# Shaping a helical minibinder against a plasmid stabilization protein

The target was a plasmid stabilization protein from Devosiaceae, or possibly one domain of it.

Target sequence: MRSVRWSNRADKSLASIFLYLARRNPEAAHAVTHRIVEAGDALGQHSTGRPGRLPHTYVKSLTDISYILSYRIEGRGAAETIVILDVLHSRRGRLPG

The site ran from an N-terminal strand across the helices that follow, mixing hydrophobic and charged side chains. A 63-residue minibinder lay against it with two helices.

Starting binder: MSEEEKEEIKRRRREIFYNLGLAFKEIQKKEKSGELSSKEADRAAFIAHDKAVELLEELNALQ

Structure prediction before any mutation:
């Protein structure tokens, strides 16, 4: 089981997603961001993303809510760590923030 | 970092977003009641967002 770390960029993207959603629907903003955080933390148990463009990078699509987690695996063996690099909307890519 | 410290970081991240949600519910309530204009509500929302970002940056510094 690998540790999961959230980059500053990924956390800023989460906060921007929250801001965009919450002005109309705070409950939806919480549900969506909770789902994203849960999915990112779950990658430590099973890295289920597809390979990204760069070595050691991966993409996990959350098709139910239309978000993508970009992540990498750092380190070797038992010291491997999942680093969540960003959260992107499937159709718009990077959110404002 | 111990497993306990990692779980505490996860808990604190969830708490930051939970508290941000409470702030947005209060802003929405005040906008609906007329206590805040839409412009004032947008400003309050941005301030709450910026505070959450500050807390997340502090949390990530522990990782």
């Amino acid at each position: 089981m690998r540790s999961v770390r959230w980059s500053n960029r990924a956390d800023k993207s989460l906060a921007s997603i929250f801001l965009y959603l919450a002005r109309r629907n705070p409950e939806a903003a919480h549900a969506v961001t909770h789902r994203i955080v849960e999915a990112g933390d779950a990658l430590g148990q099973h890295s289920t993303g597809r390979p990204g463009r760069l070595p050691h990078t991966y993409v996990k699509s959350l098709t139910d809510i239309s978000y993508i987690l970009s992540y990498r695996i750092e380190g070797r063996g038992a010291a491997e760590t999942i680093v969540i690099l960003d959260v992107l909307h499937s159709r718009r890519g990077r959110l404002p923030g | 970092m111990s497993e306990e410290e990692k779980e505490e970081i996860k808990r604190r991240r969830r708490e930051i977003f939970y508290n941000l949600g409470l702030a947005f519910k209060e802003i929405q309530k005040k906008e609906k009641s007329g206590e805040l204009s839409s412009k004032e509500a947008d400003r309050a929302a941005f301030i709450a967002h910026d505070k959450a970002v500050e807390l997340l940056e502090e949390l990530n510094a522990l990782q």

Nothing here was measured: all structures and binding outcomes are predictions. A script chose the swaps and made each variant from the reference, meaning the best design so far.

## The target's N-terminal strand and neighboring helices

The first variant, K6H+A41K, made no appreciable difference to predicted binding. Binder K6 had hydrogen-bonded to target S3; histidine kept touching S3 and bonded to the V4 backbone instead, plausibly an even trade. Binder position 41 only grazed target R23 with either side chain. The starting design remained the reference.

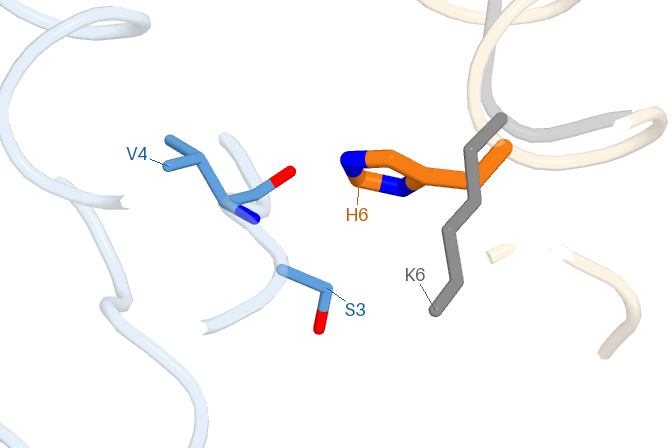
K6H beside target S3 and V4, with the old side chain gray, the new one orange and target residues blue. Here and below, any dashes link polar atoms that lie close in one sampled model; the text follows the consensus of the predictions, so the two can differ.

For R13Y+F24Y, the computed verdict was a greatly impaired binder. Binder R13 had rested on target W6 and V37 and formed a salt bridge with D11, while binder F24 covered target F18, L19, A22 and P26. The variant could not be placed reliably, so neither tyrosine could be singled out. It was discarded.

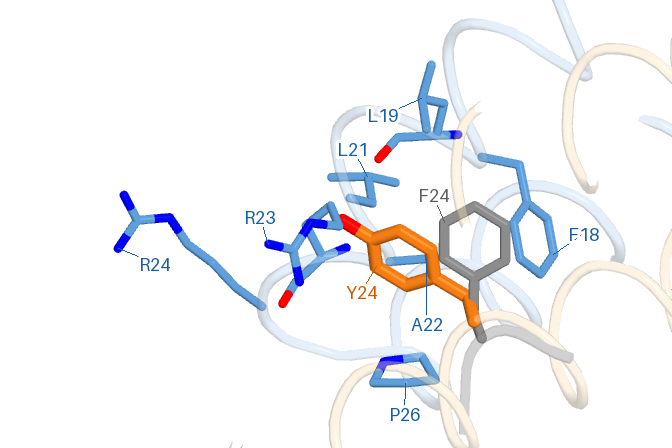
F24Y, laid onto the earlier design's pose, with target F18, L19, A22 and P26.

In the model, R13L+N60M also left the binder far worse at binding, with no dependable pose. Binder N60 had hydrogen-bonded to target N8, D11 and the W6 backbone. Both polar partners of target D11 thus became hydrophobic, which may have left its carboxylate poorly satisfied. The reference stood.

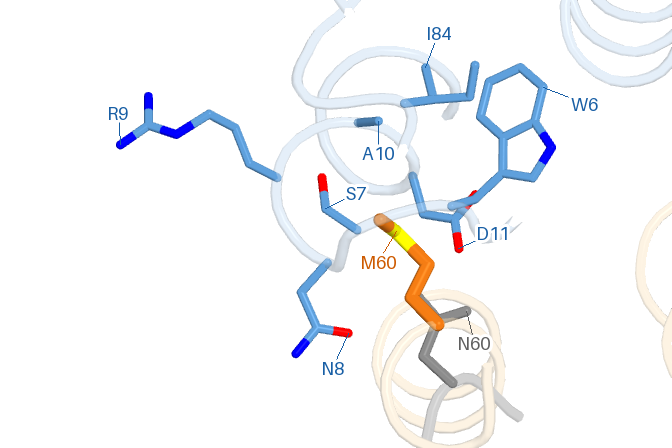
N60M, laid onto the earlier design's pose, near target W6, N8 and D11.

Modelled with the target, A45M+N60T was seemingly a stronger binder and became the reference. Threonine gave up the asparagine's hydrogen bonds and only brushed target W6, N8 and D11. Methionine, like the alanine before it, hardly reached target L19 and R23. These contacts did not explain the gain, although elsewhere binder R14 paired with target D41, and binder F17 and E57 gained packing on target A15 and K12, respectively.

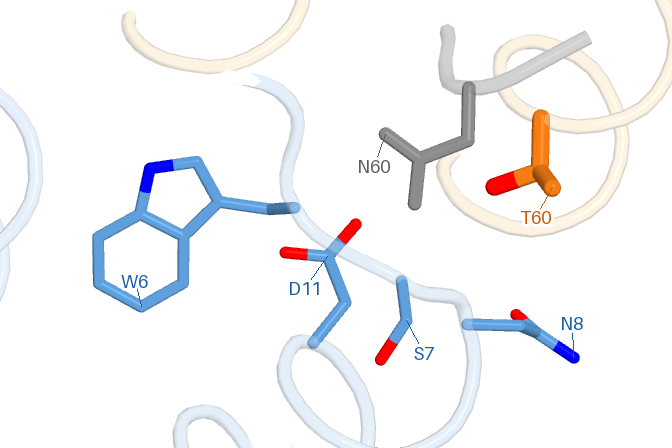
N60T beside target W6, S7, N8 and D11.

R13W+H49F was compared with this new reference, and its predicted binding was judged far worse. It replaced the arginine paired with target D11 and the histidine lying on target A15 and L19. Crowding by the larger rings was possible, but no trustworthy pose emerged to show it. Neither swap was kept.

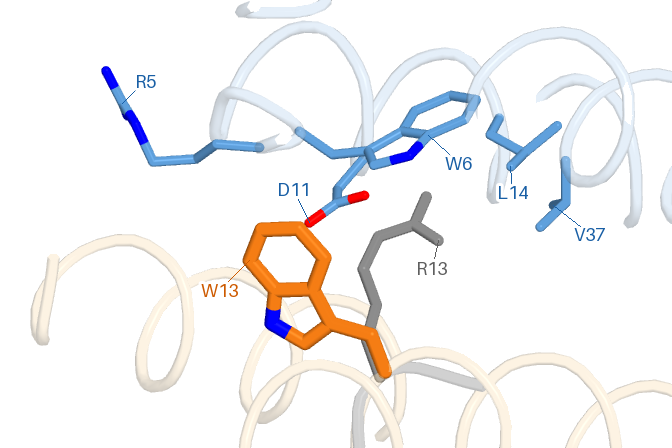
R13W, laid onto the earlier design's pose, near target W6, D11, L14 and V37.

## The faces of the two binder helices

G21F improved predicted binding and was carried forward. Glycine had scarcely touched target F18, whereas phenylalanine packed against F18, P26, E27 and H30. Because this swap came alone, the gain could be assigned to it. The ring probably filled vacant space between the proteins, and replacing glycine may also have steadied the binder's helix.

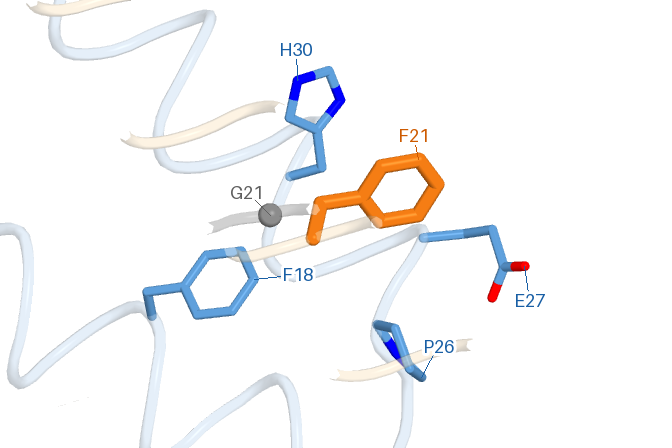
G21F among target F18, P26, E27 and H30.

The computed verdict on R13G+R14F was a severely impaired binder, and it was dropped. Glycine removed the side chain that had reached target W6, V37 and D11. Phenylalanine replaced an arginine that was only skimming target V37 and D41. With no reliable pose, their effects could not be separated.

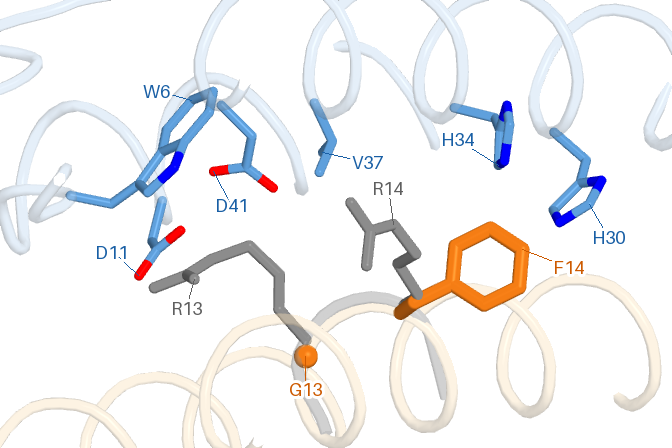
R13G+R14F, laid onto the earlier design's pose, near target W6, D11, V37 and D41.

F21D+H49D appeared to leave the modelled binder worse at binding, so the reference stayed. Binder D21 still touched target F18 and H30 but lost P26 and E27, while binder D49 remained against target A15 and L19. Both swaps put negative charge against largely nonpolar surface, a likely cost that new packing by binder M45 did not offset.

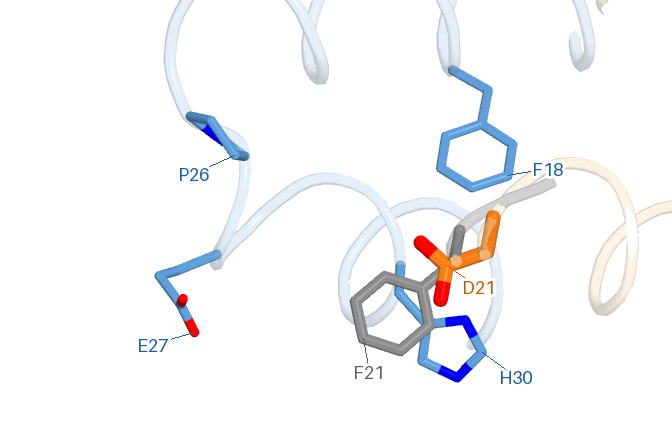
F21D with target F18, P26, E27 and H30.

In the modelled complex, V53L+Q63M was seemingly a weaker binder and was set aside. Leucine kept the valine's contact with target K12 and added A15. Methionine still lay on target R5 but lost the glutamine's hydrogen bond to the W6 backbone. Binder Q28 also lost its bonds to the target backbone at A22 and R23, so the cause may not have been local.

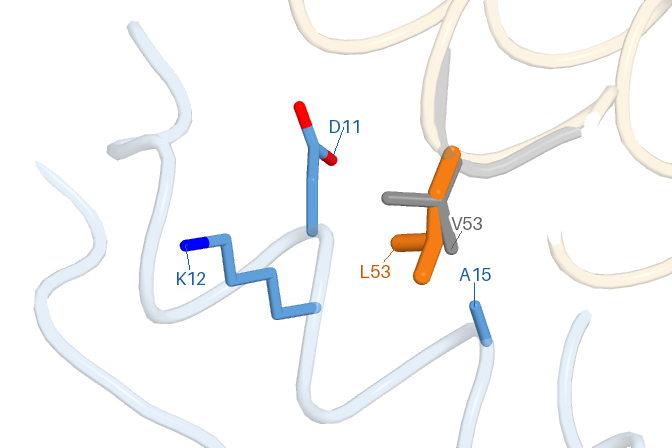
V53L beside target D11, K12 and A15.

Against the reference, the predicted binding of K10Y+L20V was judged worse, and it was not retained. Tyrosine preserved the lysine's packing on target D41 and added a hydrogen bond to the V4 backbone. Valine, like leucine, touched target F18. Losing a positive charge near D41, or placing a β-branched residue in the helix, may have outweighed the new bond.

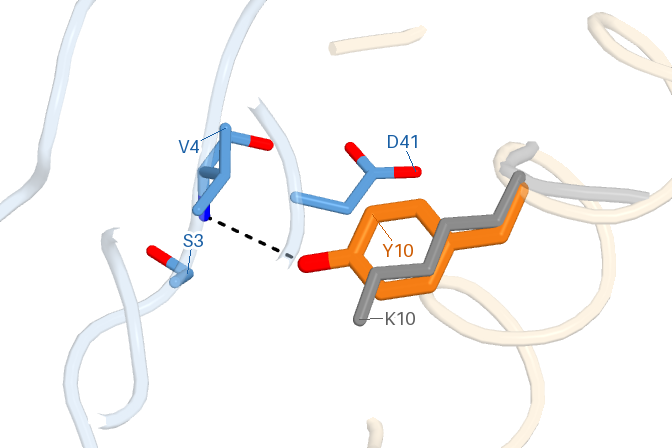
K10Y with target S3, V4 and D41.

L56M sharply impaired predicted binding and was rejected. Binder L56 had packed on target D11, and methionine touched both D11 and A15. The contacts did not account for so large a loss. Leucine's branched, less flexible shape may simply have fitted better.

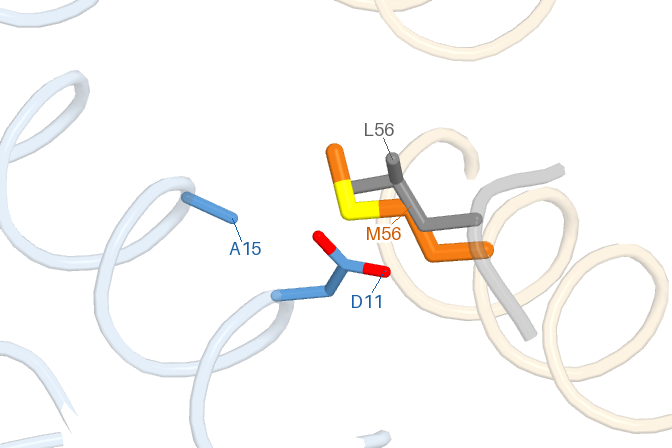
L56M beside target D11 and A15.

## The rim and center of the site

For R14K+Y18M, the computed verdict was an equivalent binder. Lysine formed a salt bridge with target E38, where arginine had only grazed V37 and D41. Methionine packed on target H30, which tyrosine had hardly reached. These peripheral contacts apparently added little on balance, and the reference was unchanged.

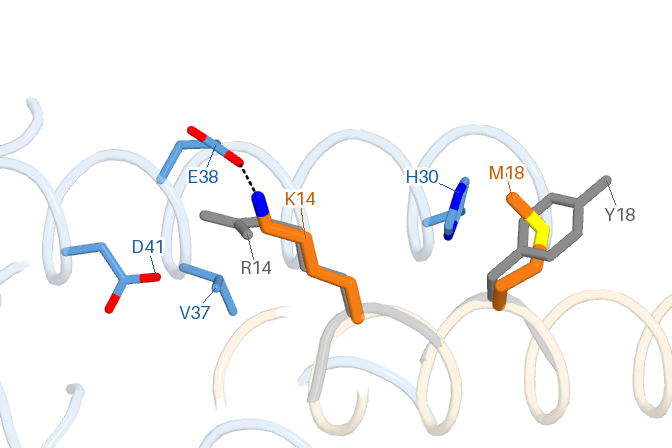
R14K+Y18M with target H30, V37, E38 and D41.

In the model, K6L+Q63Y left the binder no better or worse at binding and was not adopted. Leucine largely withdrew from target S3, on which lysine had packed. Tyrosine preserved both the glutamine's contact with target R5 and its hydrogen bond to the W6 backbone. Both ends of the binder seemed tolerant of change.

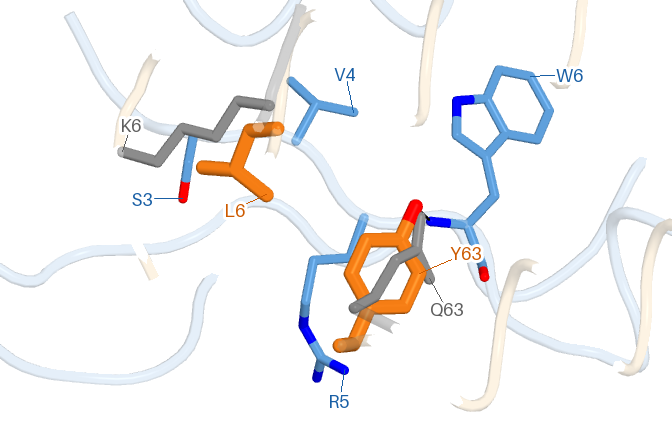
Q63Y and K6L along target S3, V4, R5 and W6.

Modelled with the target, F17V+L20Y seemed a much weaker binder and found no convincing pose. Binder F17 had covered target L14, A15 and F18, with binder L20 also on F18. Shrinking one side chain while enlarging its neighbor may have spoiled the fit to this hydrophobic patch. The pair was discarded.

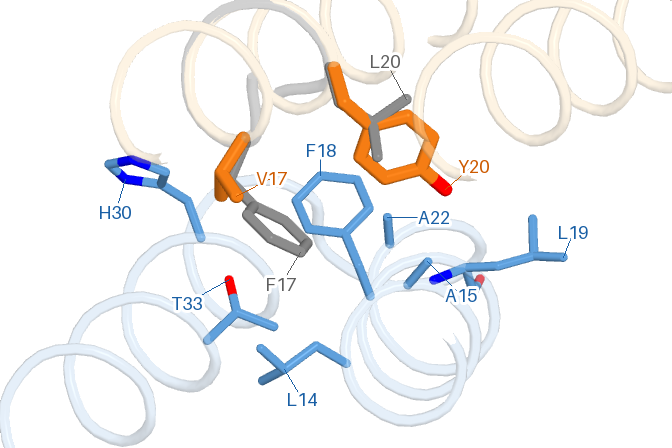
F17V+L20Y, laid onto the earlier design's pose, near target L14, A15 and F18.

R13Q was set against the reference, and its predicted binding was judged equivalent. Glutamine lost target V37 but still packed on W6, and it replaced the salt bridge to D11 with a hydrogen bond. Positive charge was therefore dispensable in the model. A flexible polar side chain reaching D11 may have been what the tyrosine, leucine, tryptophan and glycine variants lacked, although each carried another swap. Arginine was retained.

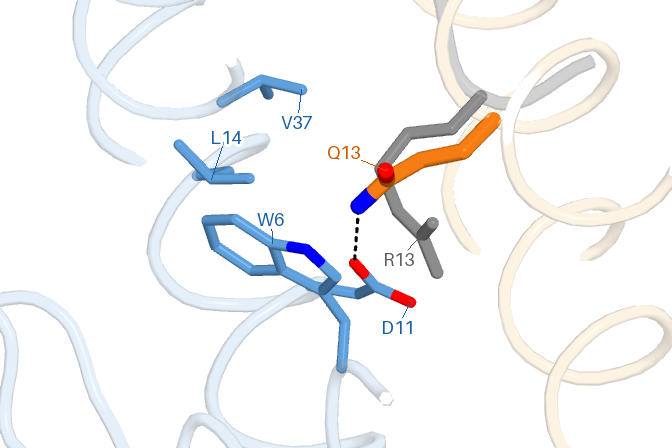
R13Q with target W6, D11, L14 and V37.

F17H+Y18N reduced predicted binding and was not carried forward. Histidine kept contact with target L14 but lost A15 and F18. Asparagine made a hydrogen bond to target H30, which tyrosine had only brushed. As with valine at binder position 17, poorer coverage of the hydrophobic patch was a plausible cause, though neither swap was tested alone.

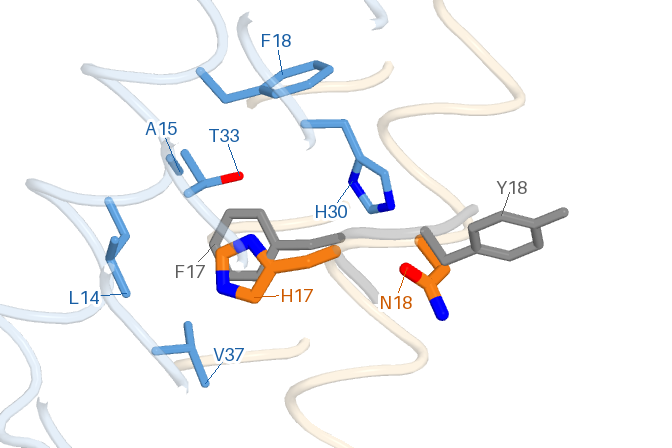
F17H+Y18N near target L14, A15, F18 and H30.

The computed verdict on F46L+Q63D was an equivalent binder, leaving the reference in place. Leucine barely reached target L19, where phenylalanine had packed on L19 and R23. Aspartate stayed against target R5 without bonding to the W6 backbone. That bond thus seemed expendable, and its loss an unlikely sole explanation for the V53L+Q63M result.

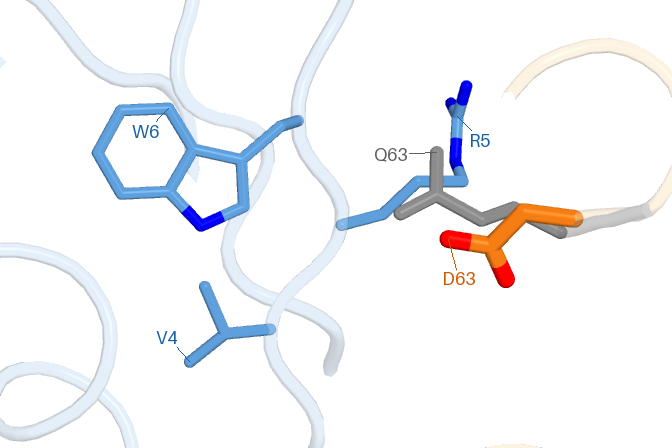
Q63D beside target V4, R5 and W6.

In the model, R14H+F24A left the binder better at binding, and it became the reference. Histidine packed on target H34 and V37, where arginine had made only glancing contacts. Alanine kept target F18 and P26 but gave up L19 and A22. Meanwhile, binder M45 gained packing on target F18 and L19, and binder E31 formed a salt bridge with target R23. Removing the ring may have made room for the methionine, but neither swap could be credited alone.

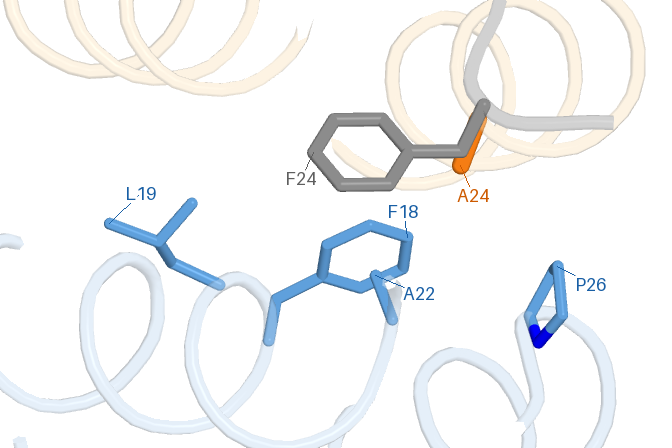
F24A with target F18, L19, A22 and P26.

## The complete interface

The best design combined A45M+N60T, G21F and R14H+F24A. It was predicted to bind far better than the starting design, with a confidently modelled interface.

Final binder: MSEEEKEEIKRRRHEIFYNLFLAAKEIQKKEKSGELSSKEADRAMFIAHDKAVELLEELTALQ

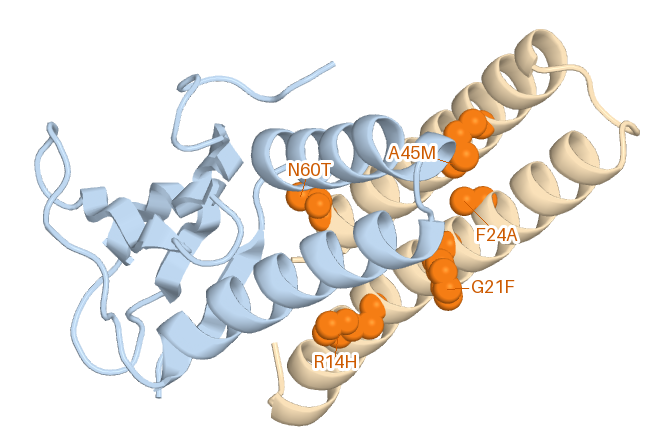
The whole final complex, with the target pale blue, the binder pale orange and side chains that differ from the start as orange spheres.

The predictions favored close nonpolar coverage of the target surface from L14 and A15 through F18 and L19 to P26. The clearest gain came from phenylalanine at binder position 21. The favored arrangement surrounded it with an aromatic F17, an aliphatic L20, a small A24 and a flexible M45, with H49 over target A15 and L19.

Near target D11, the predictions favored arginine or glutamine at binder position 13 and leucine over methionine at 56. The best design also placed a small polar threonine at 60, hydrogen-bonded to target D11, and histidine at 14 against target H34 and V37, though both arrived in paired swaps. Binder E31 and D42 paired with target R23, and binder E57 with target K12, but these acidic residues were never varied. Binder positions 6, 41, 46 and 63 appeared more forgiving.

The predictions argued against aspartates on the hydrophobic patch, smaller or more polar residues at binder position 17, and bulky rings, leucine or glycine at 13, with the caution that all were tested in pairs. Added contacts alone did not ensure better predicted binding; the shape and chemistry of each side chain seemed to matter more.